The starting design was a nanobody (VHH) modelled against acetyl-CoA carboxylase from Lactobacillaceae, with its three CDRs and part of its framework gathered around one target helix. Every structure and binding effect described here was inferred by computation, and none was observed in an experiment.

Target sequence: MTKDLKLMMARLTPLFKRRRQTRYWLSLVNQTYTPAYNFFMNVQPKDQRQRSIPLHSLTNYDLADLETFIGLLRQHTQLTIEYVGFEEMRWPESNRVIQWRPRRDE

Starting nanobody: QLQLVESGGGLVQAGGSMRLSCAASGSFSYSVDGWHRQAPGKQRELVAAINGTRTFYDDSVKGRFTISRDNTKNTVYLQMNSLKVEDTAVYYCARFVVGPGGSGTYWGQGTQVTVSS

Predicted complex (target, then binder):
């Protein structure tokens, strides 16, 4: 837990340059094949491609531990987290919806 | 409005003990609480965290520091034993809270802990 947070913040901090006209946010991907939670830093300057840079992988695949990690991460960064692969899931301790995205027809 | 008040810092000799307190105003249904420290010229680092009955410690303090929470006083404690000079830092409590009106992160102002040899 604390080592994962240290490693993730050490990679995140140099990437968050706070440049004008540049959007920064995090993505958290729920990987179900080889179970892991994968964090990415997204950087998108205005009118340019988004860059997604791998930050860290949590291989302890436990949703309650992830909720704790997110609560700690919120103490270290104000960046928005985009959740991917958490459809219809809720946080086990807070009981809040994780990902707010209704399914669309094809 | 949630406010955090830290107390308990000061000067202590190496090998000594000290307890930090972080009292919070307000009501919330869920929180993840952490103690952090920042030594001069270094980045702020997580020292200990508590989520319900689950506790987490940095390897540098494991076995010496204990985080605890008193829900009746809405206060988080850090008991620091066997203090070393390298524990010298400004200590901050932080709380990520979830309540009826949403979620938020709150920080204390910090308290100086100085360990002399």
């Amino acid at each position: 837990m604390t080592k994962d947070l240290k490693l993730m913040m050490a990679r995140l901090t140099p990437l968050f340059k706070r440049r004008r006209q540049t959007r920064y946010w995090l993505s958290l991907v729920n990987q179900t094949y080889t179970p892991a939670y994968n964090f990415f830093m997204n950087v998108q300057p205005k009118d340019q491609r988004q860059r997604s840079i791998p930050l860290h992988s949590l291989t302890n695949y436990d949703l309650a531990d992830l909720e704790t990690f997110i609560g700690l991460l919120r103490q270290h960064t104000q960046l928005t987290i985009e959740y991917v692969g958490f459809e219809e899931m809720r946080w086990p301790e807070s009981n809040r919806v994780i990902q707010w995205r209704p399914r669309r027809d094809e | 409005q949630l406010q955090l008040v830290e107390s308990g810092g000061g000067l202590v000799q190496a090998g000594g003990s000290m307890r930090l307190s972080c009292a919070a105003s307000g009501s919330f249904s869920y929180s993840v609480d952490g103690w952090h420290r920042q030594a001069p010229g270094k980045q702020r680092e997580l020292v200990a965290a508590i989520n319900g009955t689950r506790t987490f410690y940095d390897d540098s303090v494991k076995g010496r520091f204990t985080i605890s929470r008193d829900n009746t006083k809405n206060t988080v404690y850090l008991q620091m034993n066997s203090l070393k000079v390298e524990d010298t830092a400004v200590y901050y409590c932080a709380r990520f809270v979830v309540g009826p009106g949403g979620s938020g992160t709150y920080w204390g102002q910090g308290t100086q802990v100085t360990v002399s040899s």

Residues are numbered sequentially along each chain, not by an antibody scheme. The central helix ran roughly from target A64 to H76. Binder V32, A49, N51 and F96 covered the face formed by its T68, G71 and L72, while binder A94, T105 and W107 surrounded target Q75. Farther out, binder Y30, V98 and G99 met the target loop bearing E93, S94 and R96. Binder R54 formed a salt bridge with target D65, and binder F56 reached the target's N-terminus. Each variant was built on the best design so far, called the incumbent, and compared with it.

## Variant 1: D33A

In CDR1, D33 only grazed target Q75. Its mutation to alanine gave a predicted gain, and D33A was carried forward in the new incumbent. A33 made just glancing contact with target L72 and Q75, so the benefit probably came from removing a carboxylate that was partly shielded from water without a compensating partner.

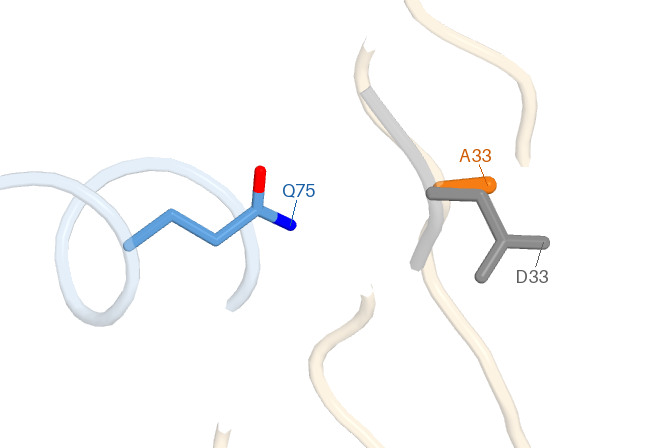
D33A beside target Q75, with the old side chain in gray, the new one in orange and the target in blue. Only one of the repeated predictions is pictured each time, with dashes for its possible hydrogen bonds; a bond that most other predictions lack is treated as absent in the text.

## Variant 2: T105Q

T105 in CDR3 hydrogen-bonded to the backbone of target R74 and rested against Q75. With glutamine there, predicted affinity was far lower. No reliable binding pose emerged, but the longer side chain plausibly overshot a backbone partner that lay within reach of threonine's hydroxyl.

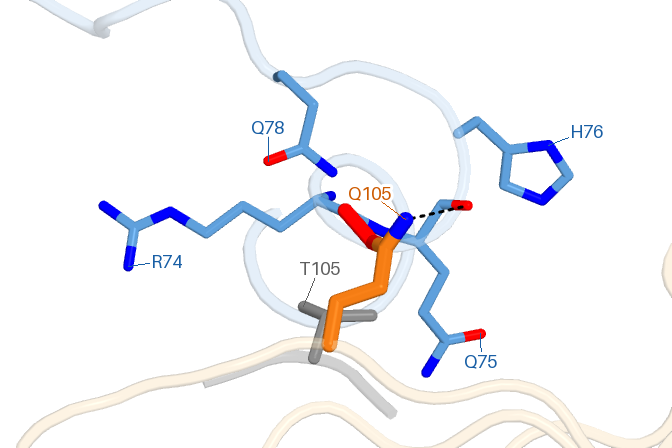
T105Q with target R74, Q75, H76 and Q78.

## Variant 3: Y30E

Glutamate replaced the CDR1 tyrosine that lay against target E67, E93 and S94. The result was a large predicted loss, and the nanobody could not be placed with confidence. The mutation likely traded useful aromatic packing for repulsion from the target's glutamates.

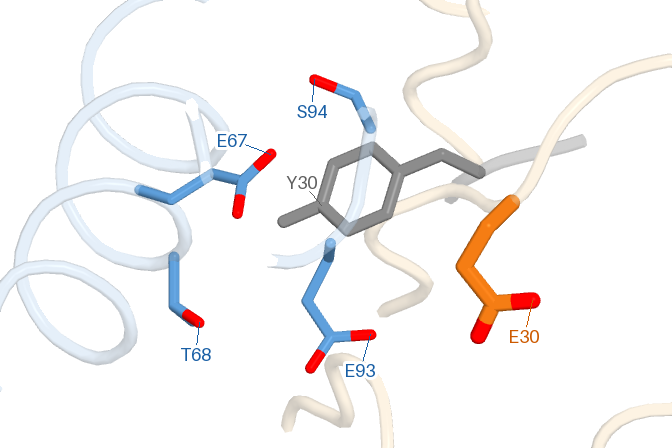
Y30E with target E67, T68, E93 and S94.

## Variant 4: A49V

A49 in CDR2, which contacted target L72, was mutated to valine. This variant underperformed in silico. V49 touched both T68 and L72 of the target, and binder F56 picked up target D65. However, binder V32 lost target L72, and the incumbent's hydrogen bond from the backbone of binder Y57 to target T2 disappeared. The extra bulk seemed to have shifted how the nanobody sat.

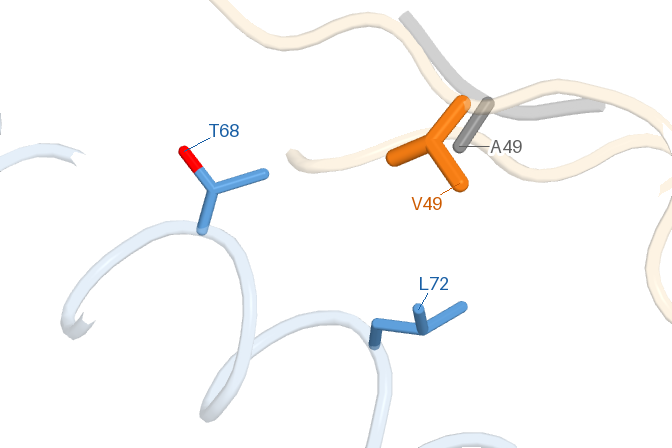
A49V beside target T68 and L72.

## Variant 5: V32I

V32 in CDR1 lay across target T68, G71 and L72, with its backbone hydrogen-bonded to Q75. The isoleucine variant was predicted to bind much worse. I32 kept all of these contacts except the one with G71. A glycine lets a partner come very close to a helix, and one added carbon may have spoiled that fit.

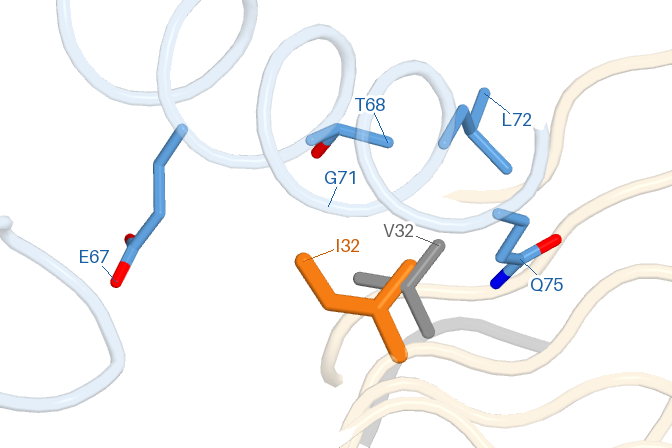
V32I with target E67, T68, G71, L72 and Q75.

## Variant 6: T105N

Asparagine took the place of the CDR3 threonine that bonded to the target's R74 backbone and touched Q75. Predicted affinity was lower. N105 still leaned on Q75 but made no hydrogen bond to R74, suggesting that the exact position of the polar group mattered more than polarity alone.

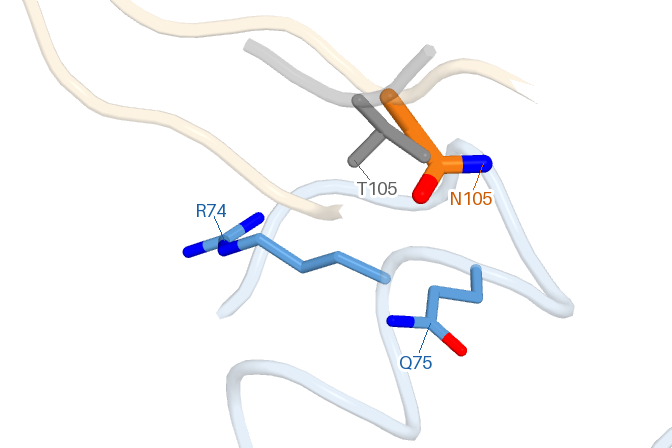
T105N beside target R74 and Q75.

## Variant 7: T105F

The same threonine, next to target R74 and Q75, was mutated to phenylalanine. The variant underperformed badly in silico and yielded no dependable model of the complex. A phenyl ring could not supply the side-chain hydrogen bond and was probably too large for the site.

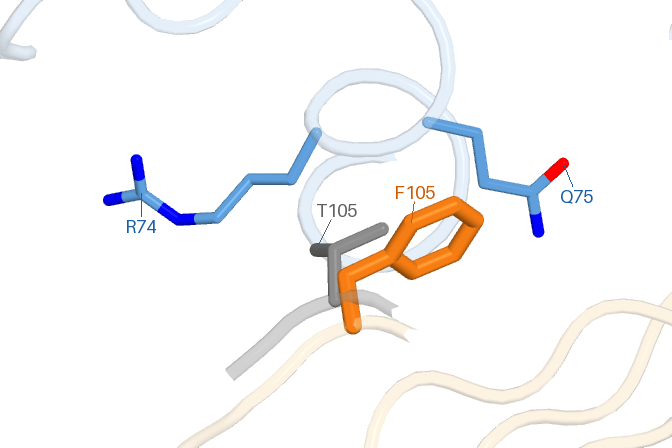
T105F beside target R74 and Q75.

## Variant 8: A33P

Proline replaced the incumbent's A33, which brushed target L72 and Q75 from CDR1. A large predicted loss followed, with no clear binding mode. Such faint contacts could hardly explain it. Proline lacks an amide hydrogen and restricts the backbone, so it may have distorted the strand that presented binder V32 to the helix.

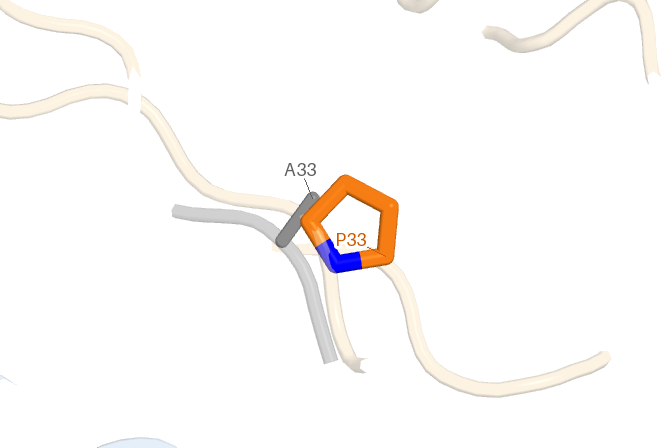
A33P overlaid on the earlier design's pose, with no target residue near enough to be drawn.

## Variant 9: F56K

F56 in CDR2 spanned target M1 and T68. With lysine in its place, the nanobody was predicted to bind far worse, and its position on the target became uncertain. A flexible, charged chain was presumably a poor substitute for a flat ring against methionine and the methyl group of threonine.

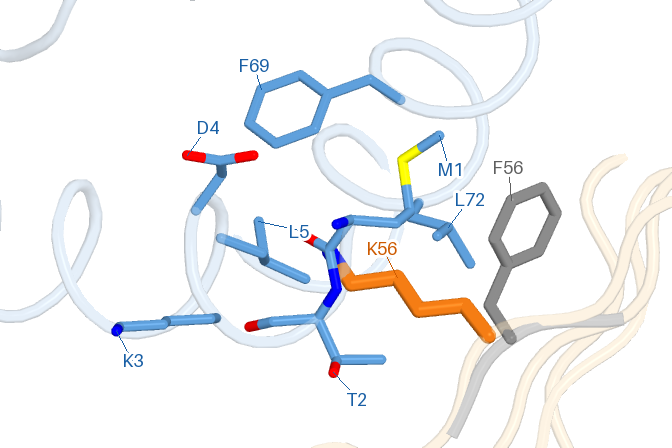
F56K overlaid on the earlier design's pose, with target M1, T2, K3, D4, L5, F69 and L72.

## Variant 10: D58Y

In the incumbent, D58 of CDR2 formed a salt bridge with target K6. Mutating it to tyrosine brought a predicted loss. Y58 still reached K6 through a hydrogen bond, but a neutral hydroxyl apparently did not make up for the attraction between opposite charges.

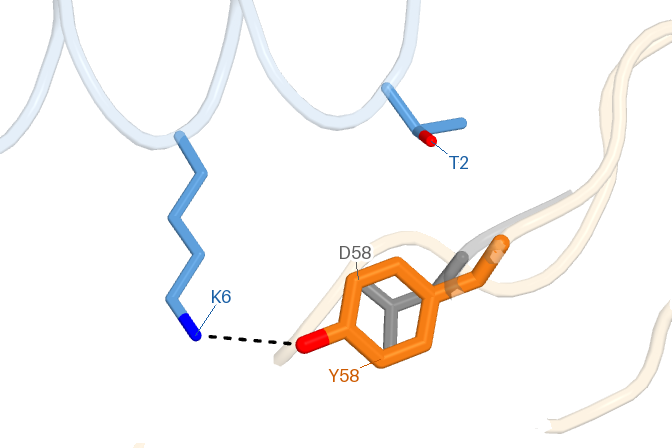
D58Y with target T2 and K6.

## Variant 11: T105D

Aspartate was substituted for T105, the CDR3 partner of target Q75 and the R74 backbone. Predicted affinity was much lower, and no convincing pose was found. If threonine donated its hydrogen bond to the R74 carbonyl, a carboxylate could not have done the same. Negative charge also tends to be unfavorable near the C-terminal end of a helix.

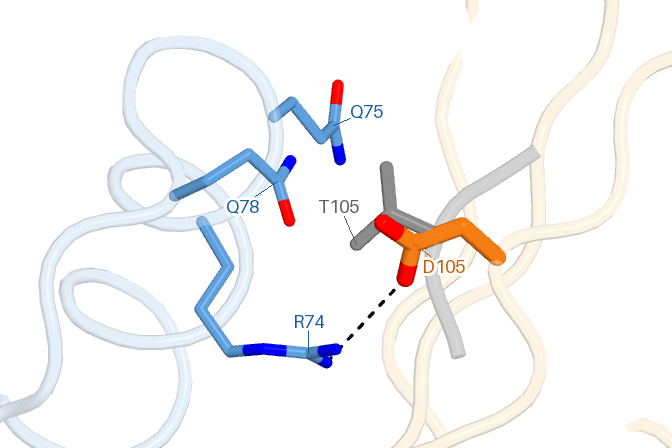
T105D with target R74, Q75 and Q78.

## Variant 12: A49L

The CDR2 alanine facing target L72 was mutated to leucine. The predicted loss was large, and the arrangement of the complex was left unresolved. Since the penalty grew from valine to leucine, there was probably little room here for more than a methyl group.

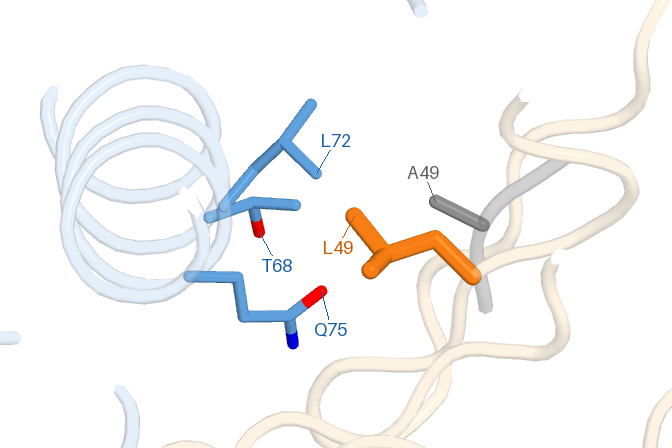
A49L with target T68, L72 and Q75.

## Variant 13: N51E

N51 in CDR2 lay against target T68 and hydrogen-bonded to it. The glutamate variant underperformed by a wide margin in silico, leaving no trustworthy contacts to inspect. Its longer side chain may have crowded T68 while bringing negative charge toward target E67 and E93.

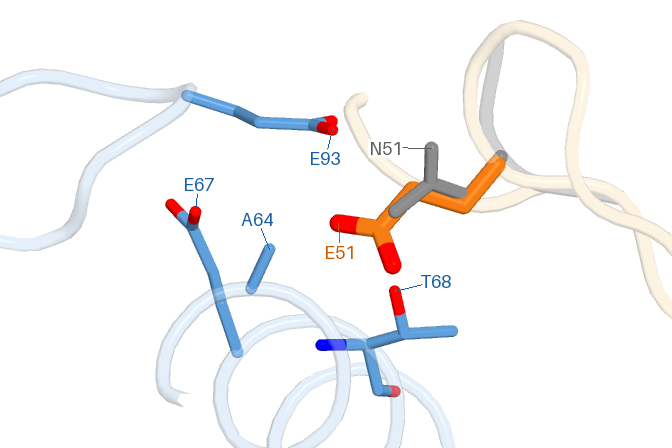
N51E overlaid on the earlier design's pose, with target A64, E67, T68 and E93.

## Variant 14: F96R

Arginine replaced F96, whose ring extended from CDR3 over target G71 and R74. This variant was predicted to bind much worse and had no well-defined pose. The likely causes were the loss of a flat cover for the glycine and a new positive charge beside the target's own arginine.

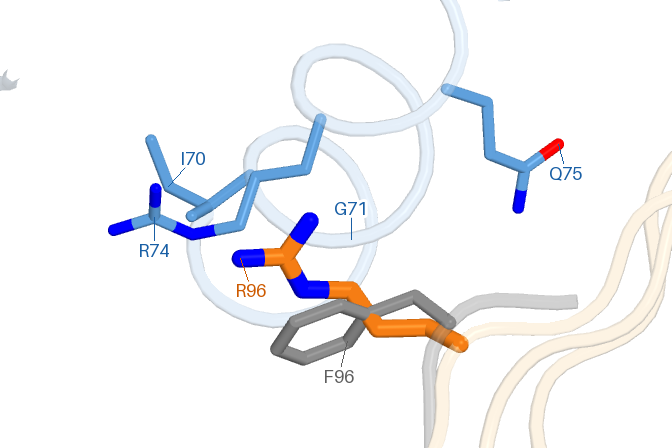
F96R overlaid on the earlier design's pose, with target I70, G71, R74 and Q75.

## Variant 15: Y57Q

Y57 in CDR2, which hydrogen-bonded to target T2 through its backbone, was mutated to glutamine. Predicted affinity was essentially unchanged, and the incumbent was retained. Q57 only skimmed T2, suggesting that neither the ring nor this peripheral hydrogen bond contributed much.

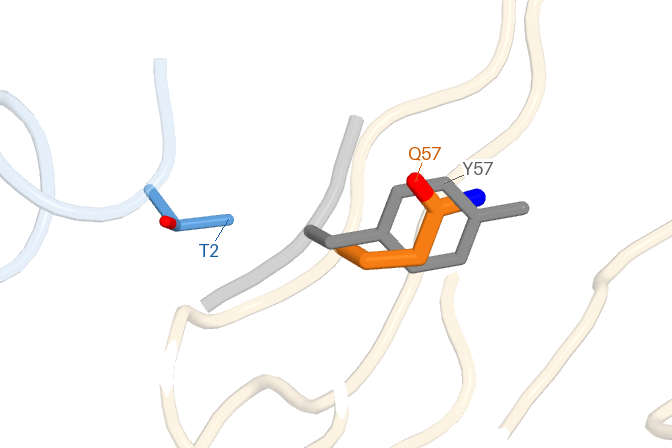
Y57Q beside target T2.

## Variant 16: N51A

Alanine replaced the CDR2 asparagine that touched and hydrogen-bonded to target T68. The variant outperformed the incumbent in silico and took its place. A51 stayed in contact with T68 without the hydrogen bond. Elsewhere, the binder's framework H36 switched its hydrogen bond from target H76 to Q75, and the backbone of binder G99 regained a bond to target R96 present in the starting design. The smaller residue may have let the nanobody settle more favorably while avoiding the cost of burying an amide.

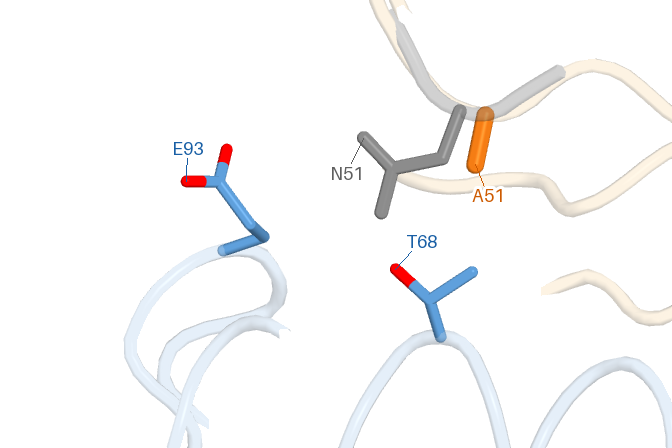
N51A with target T68 and E93.

## The final design

The best design overall was D33A/N51A. It was predicted to bind far better than the starting nanobody, and its interface was modelled with confidence.

Final nanobody: QLQLVESGGGLVQAGGSMRLSCAASGSFSYSVAGWHRQAPGKQRELVAAIAGTRTFYDDSVKGRFTISRDNTKNTVYLQMNSLKVEDTAVYYCARFVVGPGGSGTYWGQGTQVTVSS

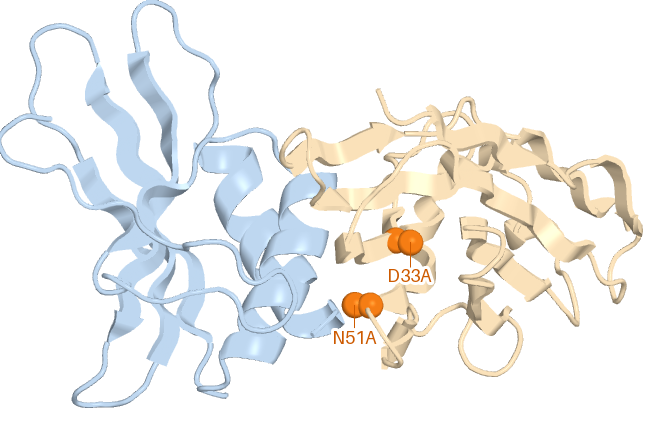
The whole final complex, with the target in pale blue, the binder in pale orange and the D33A/N51A side chains as orange spheres.

The predictions favored a binder with compact, nonpolar side chains facing the target's T68, G71 and L72: valine at 32 and alanine at 33, 49 and 51. Around them, the binder's aromatic Y30, F56 and F96 were each strongly preferred to the one charged replacement tried. The polar contacts that appeared worth keeping joined binder T105 to the target's R74 backbone and binder D58 to target K6, whereas binder position 57 tolerated glutamine. Binder H36, R54, A94, V98, G99 and W107 also lined the final interface, although their contributions were not tested.

The predictions disfavored added bulk at binder positions 32 and 49, proline at 33, and all four replacements tried for T105. They also argued against acidic residues at 30 and 51, near the target's E67 and E93, and basic ones at 56 and 96. On this helix, they favored a close fit of small side chains, flanked by aromatic rings and held by well-placed polar contacts.